The target is a bacterial acyltransferase, or possibly one domain of it, and the binder is a minibinder of 72 residues. The site lies in loops near the start of the target chain, where hydrophobic and charged side chains are mixed together.

Target sequence: MRASFLGVKLDSSAKVSLWADIKYAAYIGDAVIGKDVSMGKGSYVNSGCIFSAKIGEYCSIAYNVLIGPTEHDISAISMSPNSPILKELNQSADLNLPCPIIEDEVWIGANVVVLRGVTIGKGSVVAAGAVVTKNIPPMEIWGGIPAKKIKARIITCLDVYK

Starting binder: MKFIVSKGEFDLLVSKEGDRVTIRLKSKDGRAKLIIETDKEDFVQAVKSGRASNLSDDPDLLEAFEEAAERL

Structure prediction before any mutation:
């Protein structure tokens, strides 16, 4: 038995770093999981690349996502890390932002890009095709390029008890 | 360089080209599969640091990763 519980289900094409903490994830699909990734209990990803992220519990991450890619610093004198001018000036083309934080119960739609340095608040939804460039408060639905608030997420608890 | 490590229900198909290592994990029932692509030093360090437990607590799988790291 893989682990006493063996919760994580892996697609045959999953490419996973041993540094990533995915033991309690529900499912890893056709995805690349980088070394700076953690996925909480019950979270899954269908496909895409998660280069870096702290992902909470029970997140639904859909298809062809791109989460936490490396970025270049637009204030650097060159956008190419291979440019000799950067070495001459002892500069880096890299922008070192912390990994994105995806809190519990978040739904990330297909073809979403999540940049580094952002937090997506608990229970929020990112519509398919969005590019998240700034923090998303809890319980909101955001979409577009760059992503903007569409509306608050409304839950009617009375439907559950009726 | 290519070799296979088999422990319990798991096979690790290990290949190395230059500094790059590919580990293809397969269960014998065909239900568990994954690919690890990294450089040799990163893989060996991850295994020595106990990071294979990030995938599973299965002792055969952990032993398979340890043997793969030793042979690389």
């Amino acid at each position: 038995m893989r682990a006493s519980f063996l919760g994580v289900k892996l697609d045959s094409s999953a490419k996973v770093s041993l540094w990533a903490d995915i033991k309690y994830a529900a499912y890893i699909g056709d995805a690349v999981i980088g070394k700076d990734v953690s996925m909480g209990k019950g979270s899954y990803v269908n496909s895409g690349c998660i280069f870096s992220a702290k992902i909470g519990e029970y997140c639904s991450i859909a298809y062809n996502v791109l989460i936490g890619p490396t970025e270049h610093d637009i204030s650097a004198i060159s956008m190419s890390p291979n440019s000799p001018i950067l070495k001459e000036l002892n500069q880096s083309a890299d922008l070192n932002l912390p990994c994105p934080i995806i809190e519990d119960e978040v739904w990330i739609g297909a073809n979403v890009v999540v940049l580094r340095g952002v937090t997506i608040g608990k229970g929020s939804v990112v519509a398919a095709g969005a590019v998240v460039t700034k923090n998303i408060p809890p319980m909101e639905i955001w979409g577009g390029i760059p992503a903007k608030k569409i509306k608050a997420r409304i839950i009617t608890c009375l439907d559950v008890y009726k | 360089m290519k070799f296979i490590v088999s422990k319990g229900e798991f096979d690790l198909l290990v290949s190395k080209e230059g500094d790059r290592v590919t580990i293809r994990l397969k269960s014998k029932d065909g239900r568990a599969k994954l690919i690890i692509e990294t450089d040799k030093e990163d893989f060996v360090q991850a295994v020595k640091s106990g990071r294979a437990s990030n995938l599973s607590d299965d002792p055969d799988l952990l032993e398979a990763f340890e043997e793969a790291a030793e042979r690389l």

Every structure and every change in binding described here comes from computation, not from measurement. Each round makes one swap in the baseline, the best design up to that point. The starting binder is the first baseline, and the prediction cannot place it on the target with confidence.

Round 1. What happens if the binder's first helix takes the swap valine 47 to glutamine?

Result: The variant ranks worse. A small hydrophobic side chain becomes a longer, polar one, but neither design has a reliable position on the target, so contacts cannot explain the difference. Val47 stays.

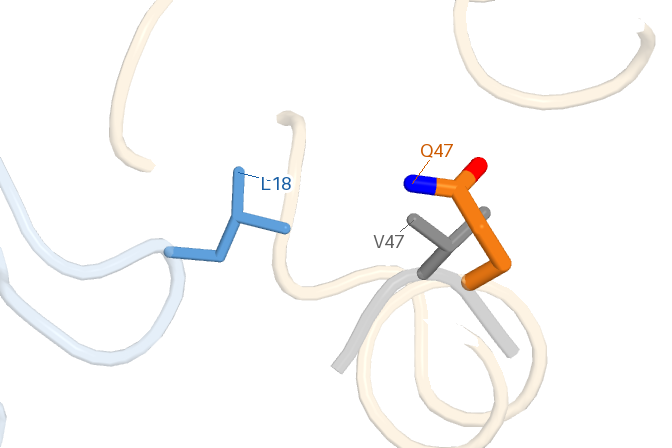
Valine 47 to glutamine near target Leu18, with the old side chain in gray, the new one in orange and the target's residues in blue. Here and below, any dashes link polar atoms that lie close in one sampled model; the text counts only contacts that most of the models share.

Round 2. How does the design respond to lysine 33 to asparagine, in a binder loop?

Result: It ranks better. The binder now has a credible position on the target, with Asn33 resting against target Ser12. A short, neutral amide may suit this small polar neighbor better than a long, charged lysine, though there is no trustworthy earlier pose for comparison. Asn33 enters the baseline.

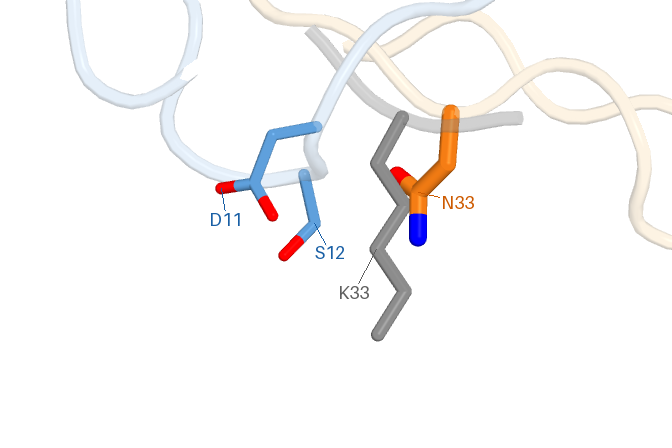
Lysine 33 to asparagine, with target Asp11 and Ser12.

Round 3. What comes of glutamine 45 to arginine, in the first helix?

Result: Predicted binding is stronger. Both side chains lie against target Trp19, so the partner is unchanged. Arginine's flat, positively charged tip often sits well over an aromatic ring, which may account for the gain. Arg45 is carried forward.

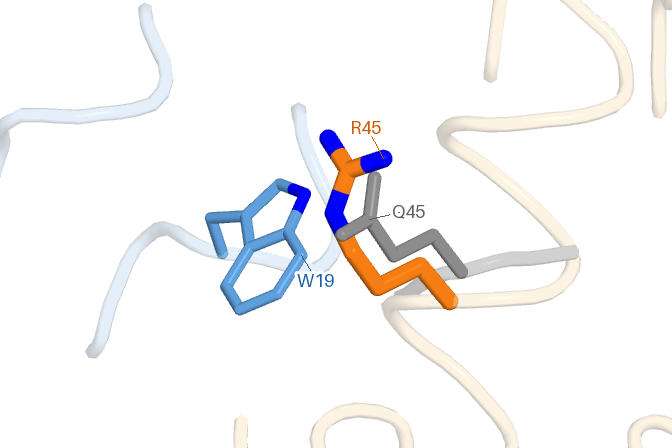
Glutamine 45 to arginine, with target Trp19.

Round 4. What is the effect of leucine 34 to proline, in the loop leading into the binder's fourth strand?

Result: The design ranks far better. Leu34 touches only target Leu10, whereas Pro34 nestles against Leu10, Ala14 and Val16. Elsewhere, binder Phe10 meets target Leu6, binder Ala32 meets target Leu10, and binder Arg24 forms a hydrogen bond to the backbone of target Ser12. Binder Glu37 gives up its packing against target Lys15.

Proline's ring restricts the backbone while offering a compact hydrophobic surface. It plausibly holds the loop in a shape that fits this nonpolar patch and brings other residues into reach. Pro34 joins Asn33 and Arg45 in the baseline.

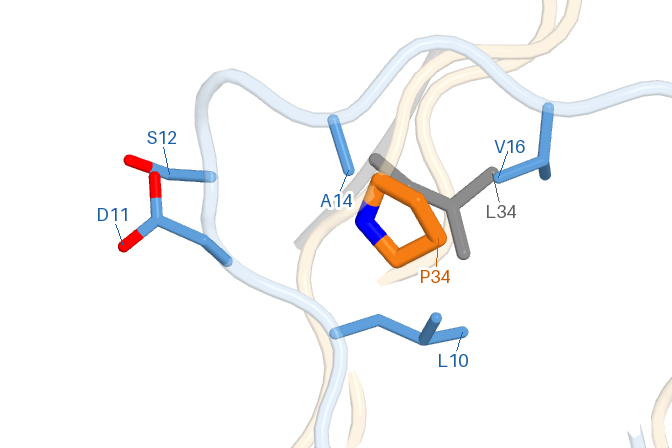
Leucine 34 to proline, with target Leu10, Asp11, Ser12, Ala14 and Val16.

Round 5. In the same loop, what follows from arginine 31 to isoleucine?

Result: The swap is predicted to impair binding severely. Arg31 hydrogen-bonds to the backbone of target Gly7, and its own backbone pairs with that of target Leu10. Ile31 keeps no lasting contact. Binder Ala32 and Asn33 also lose their hold on target Leu10, and Pro34 leaves target Val16. Isoleucine's side chain cannot donate a hydrogen bond, and losing that anchor seems to loosen the whole loop. Arg31 is retained.

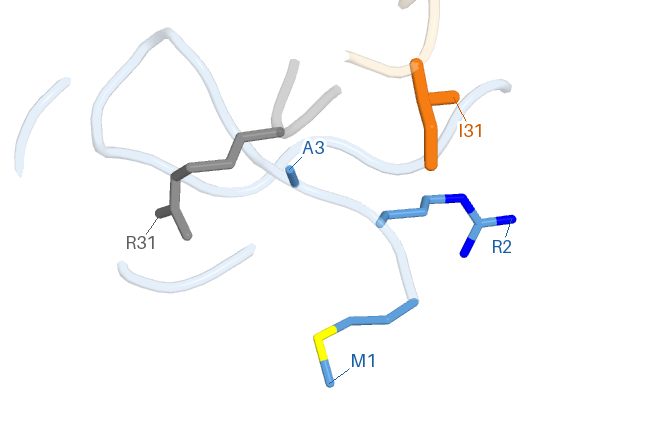
Arginine 31 to isoleucine, with the old binder laid onto the new pose and target Met1, Arg2 and Ala3 drawn.

Round 6. How does serine 27 to asparagine, in the binder's third strand, fare?

Result: It ranks far worse. Ser27 has no persistent contact with the target, and Asn27 only grazes target Phe5. Binder Glu37 picks up packing with target Lys15, and binder Leu55 with target Leu6. However, the hydrogen bonds from binder Arg24 to target Ser12 and from binder Arg31 to target Gly7 disappear, as does the contact of binder Phe10 with target Leu6. The larger side chain may nudge the target's loop out of place. The baseline keeps serine.

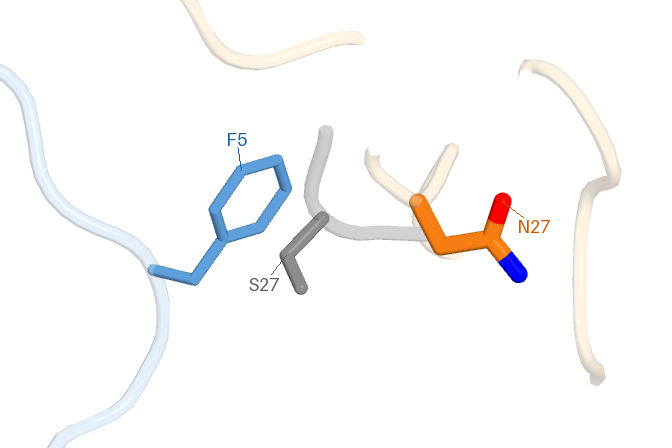
Serine 27 to asparagine, with target Phe5.

Round 7. What about serine 27 to arginine?

Result: Predicted binding is much weaker. Arg27 reaches target Phe5, which serine does not. Yet binder Arg24 and Arg31 again lose their hydrogen bonds to target Ser12 and Gly7, and the backbone pairing of Arg31 with target Leu10 goes too. The arginine and aromatic combination seen in round 3 does not appear to pay here, where it displaces existing bonds. The swap is dropped.

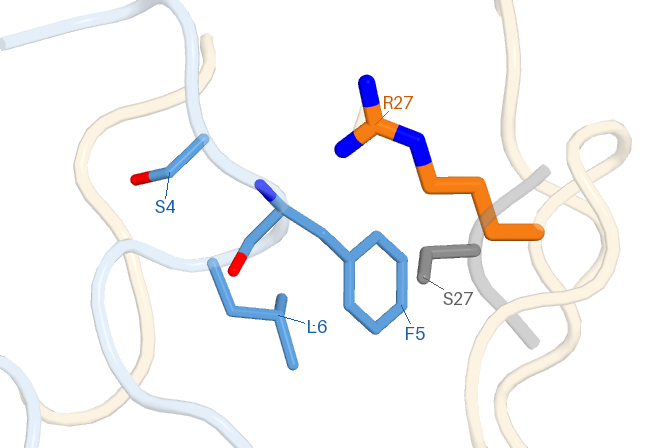
Serine 27 to arginine, with target Ser4, Phe5 and Leu6.

Round 8. What does glutamate 37 to tryptophan do in the fourth strand?

Result: This swap is predicted to destabilize the complex greatly. Glu37 forms a salt bridge with target Lys15. Trp37 lies against Lys15 and target Val32 but has no negative charge to offer. Binder Leu25 and Leu55 gain contacts with target Phe5 and Leu6 respectively, while the Arg24 and Arg31 hydrogen bonds to target Ser12 and Gly7 are lost, along with binder Phe10's contact with Leu6. The missing charge pair and the shifted fit probably both contribute. Glu37 remains.

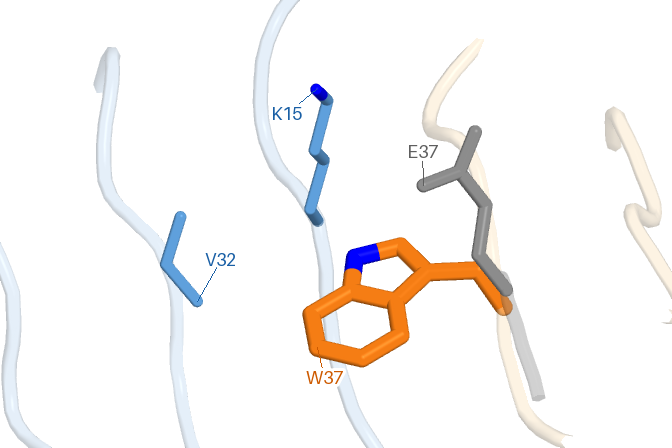
Glutamate 37 to tryptophan, with target Lys15 and Val32.

Round 9. Back in the third strand, where does serine 27 to isoleucine lead?

Result: The variant ranks far worse. Ile27 adds hydrophobic contact with target Phe5 and Leu6, but binder Phe10 loses Leu6, and the Arg24 and Arg31 bonds to target Ser12 and Gly7 break once more. Polar, charged and hydrophobic replacements all cost these same bonds. All are larger than serine, which suggests that size is the problem. Ser27 stays.

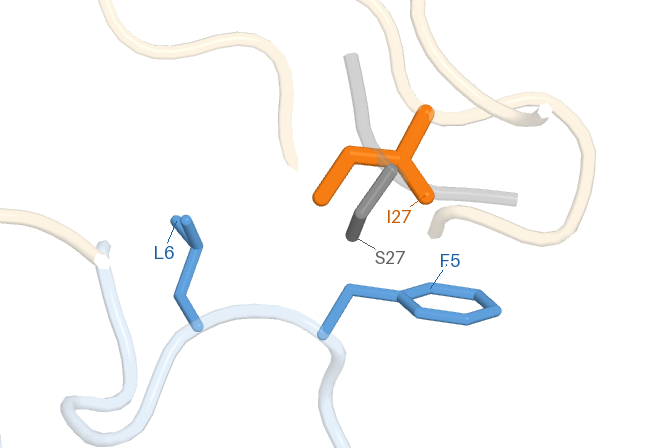
Serine 27 to isoleucine, with target Phe5 and Leu6.

Round 10. How is the design affected by alanine 46 to glutamate, in the first helix?

Result: Predicted binding becomes far weaker. Ala46 tucks against target Leu18 and Trp19, whereas with Glu46 the binder can no longer be placed reliably. A longer, charged side chain is probably hard to accommodate against these hydrophobic residues. The baseline is unchanged.

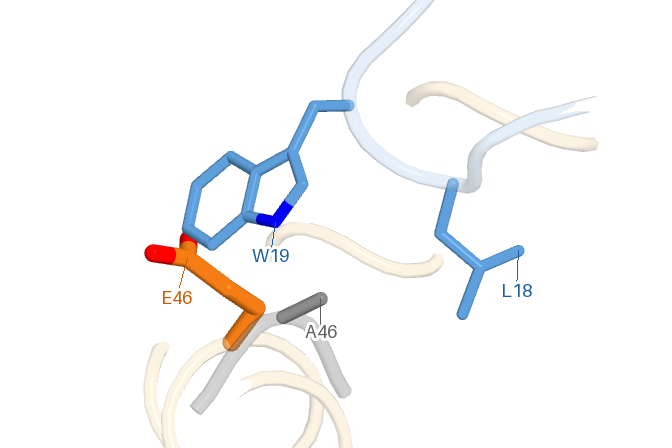
Alanine 46 to glutamate, with the variant laid onto the earlier design's pose and target Leu18 and Trp19 drawn.

Round 11. What happens with asparagine 54 to histidine, in the binder's second helix?

Result: It ranks far worse. Asn54 hydrogen-bonds to the backbone of target Leu18 and Trp19, fits against Ala20 and Asp21, and pairs its own backbone with Ile22 and Lys23. The His54 variant has no dependable pose. Histidine can form hydrogen bonds too, but its bulkier ring likely cannot reproduce the amide's geometry in this turn of the target. Asn54 is kept.

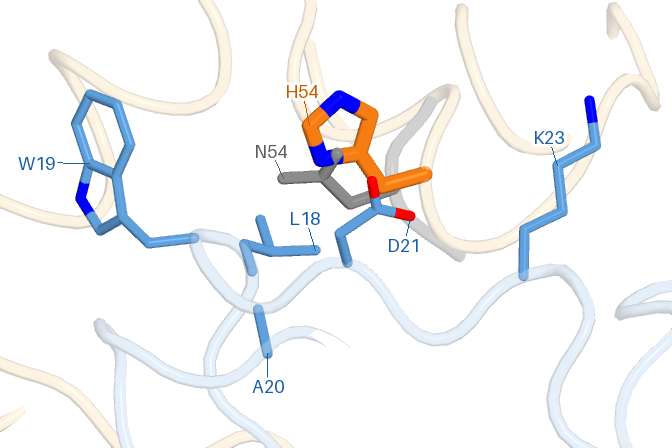
Asparagine 54 to histidine, with target Leu18, Trp19, Ala20, Asp21 and Lys23.

Round 12. What is the outcome of aspartate 29 to valine, in the loop after the third strand?

Result: A large drop in binding is predicted. Neither residue holds a steady contact with the target, so direct contacts at this position do not explain it. Binder Arg24 nevertheless loses its bond to target Ser12, and Arg31 its bonds to target Gly7 and Leu10. Aspartate often supports tight turns that branched valine fits poorly, so a change in loop shape is one possible cause. Asp29 stays.

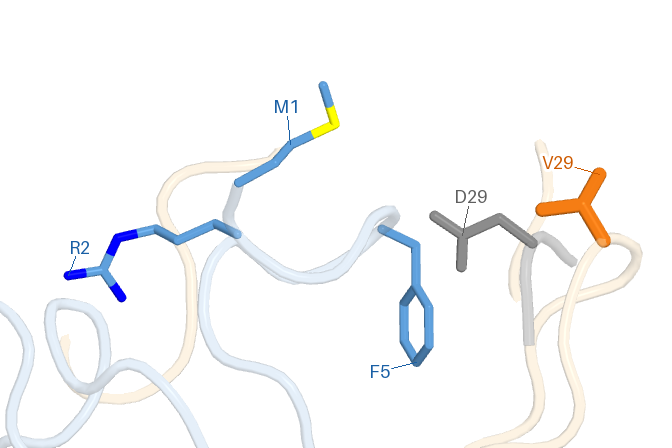
Aspartate 29 to valine, with target Met1, Arg2 and Phe5.

Round 13. How does serine 53 to tryptophan play out in the second helix?

Result: The design ranks far worse. The backbone of Ser53 hydrogen-bonds to target Lys23, while the Trp53 variant finds no convincing position on the target. Tryptophan has the same backbone groups, so the likelier trouble is its bulk, right beside the closely fitted Asn54. Serine is retained.

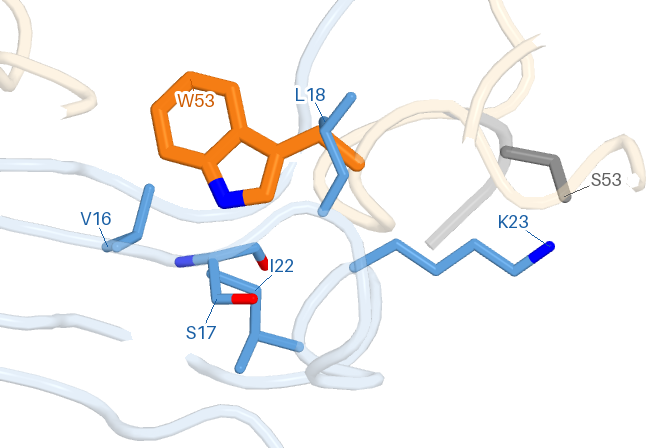
Serine 53 to tryptophan, with the variant laid onto the earlier design's pose and target Val16, Ser17, Leu18, Ile22 and Lys23 drawn.

Round 14. What comes of aspartate 42 to glutamate, in the first helix?

Result: Predicted binding is weaker. Asp42 both hydrogen-bonds to target Trp19 and forms a salt bridge with target Lys35. Glu42 keeps the hydrogen bond and adds packing against Trp19, and binder Glu37 gains packing with target Lys15, but the bridge to Lys35 is gone. The charge is the same, so the extra carbon probably carries the acid group out of position to serve both partners. Asp42 remains.

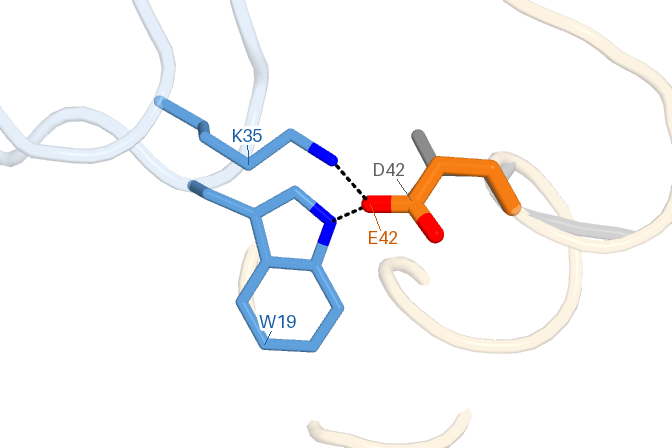
Aspartate 42 to glutamate, with target Trp19 and Lys35.

Round 15. Returning to the second helix, what does asparagine 54 to serine do?

Result: The swap is predicted to destabilize the complex markedly. Ser54 preserves the backbone pairing with target Ile22 and Lys23 and hydrogen-bonds to the backbone of Leu18 and Ala20. It lacks asparagine's bond to Trp19 and its snug fit against Ala20 and Asp21. Binder Asp42 also loses its bridge to target Lys35, and new contacts from binder Arg31, Glu37 and Ser49 do not compensate. With larger histidine and smaller serine both ranking far lower, this spot seems to need asparagine's particular size and shape. Asn54 stays.

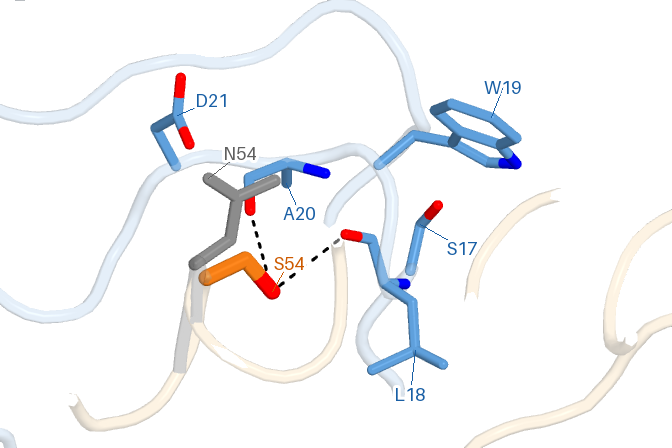
Asparagine 54 to serine, with target Ser17, Leu18, Trp19, Ala20 and Asp21.

Round 16. What is the effect of aspartate 57 to glutamate, in the loop after the second helix?

Result: The two designs rank about the same. Asp57 lies against target Lys23 and forms a salt bridge with it, whereas Glu57 merely brushes it, and binder Ser53 loses its hydrogen bond to the same lysine. The contacts do not explain why this costs so little, although charge pairs exposed to water often contribute only modestly. With no clear gain, the baseline keeps Asp57.

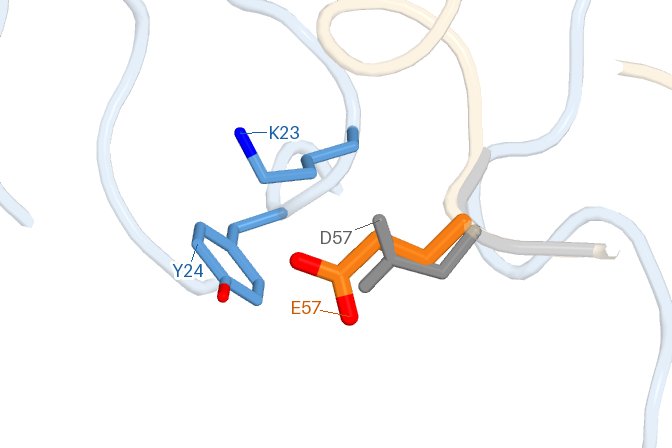
Aspartate 57 to glutamate, with target Lys23 and Tyr24.

Round 17. In the first helix, how does alanine 46 to glycine fare?

Result: It ranks far worse. Glycine removes the methyl group that meets target Leu18 and Trp19, and the binder's placement becomes uncertain. Glycine also tends to weaken helices. Together with round 10, this suggests that the position needs a small nonpolar side chain on a firm helix. Ala46 is kept.

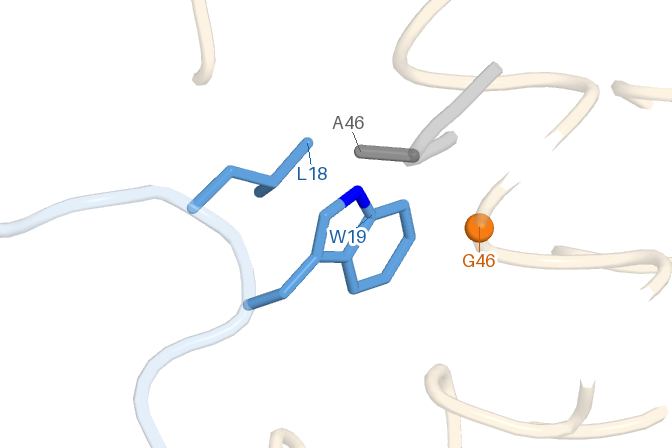
Alanine 46 to glycine, with target Leu18 and Trp19.

Round 18. What follows from leucine 55 to aspartate, in the second helix?

Result: Binding is predicted to be much weaker. Leu55 makes hydrophobic contact with target Leu18 and Ile22, and with Asp55 the prediction no longer settles on a pose. Aspartate likely both removes that packing and puts a charge where it has no partner. Leu55 stays.

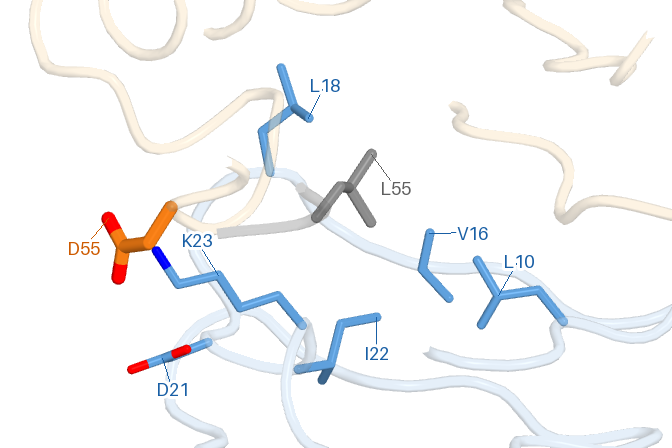
Leucine 55 to aspartate, with the variant laid onto the earlier design's pose and target Leu10, Val16, Leu18, Asp21, Ile22 and Lys23 drawn.

The best design overall is the baseline set in round 4. It carries lysine 33 to asparagine, glutamine 45 to arginine and leucine 34 to proline, ranks far better than the start, and has a confidently predicted interface.

Final binder: MKFIVSKGEFDLLVSKEGDRVTIRLKSKDGRANPIIETDKEDFVRAVKSGRASNLSDDPDLLEAFEEAAERL

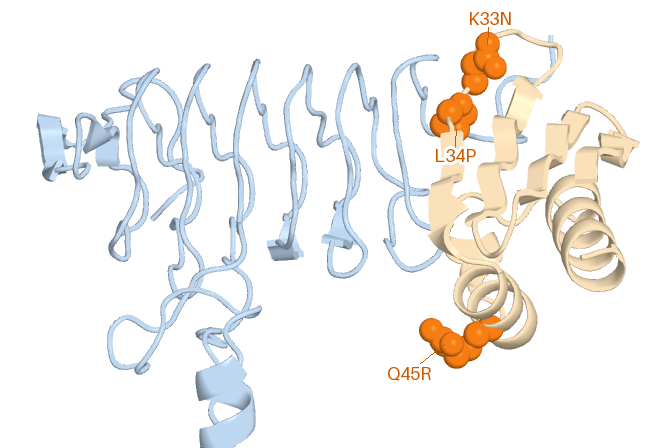
The whole final complex, with the target in pale blue, the binder in pale orange and the side chains that differ from the start as orange spheres.

For this target, the predictions favor a binder that follows the exposed backbone of its loops and covers the hydrophobic side chains along them. From target Gly7 to Val16, that means arginine at binder position 31 for hydrogen bonding, a short polar asparagine at 33 and a compact, rigid proline at 34. Binder Arg24 and the backbone of Ile35 add further bonds to the target's backbone, though neither position is varied here.

Around target Leu18, Trp19 and Ile22, the predictions favor alanine at binder position 46, hydrophobic leucine at 55 and arginine at 45, with asparagine at 54 fitting the target's turn. Acidic side chains suit the nearby lysines: binder Glu37 for target Lys15, and the shorter Asp42 for target Lys35 and Trp19 together. Position 57, facing target Lys23, accepts either acid.

The predictions argue against extra bulk at binder positions 27 and 53, negative charge at 46 or 55, glycine at 46, and branched hydrophobic residues at 29 or 31. Above all, they disfavor gaining packing at the expense of the hydrogen bonds and salt bridges that appear to keep the binder aligned with the target's loops.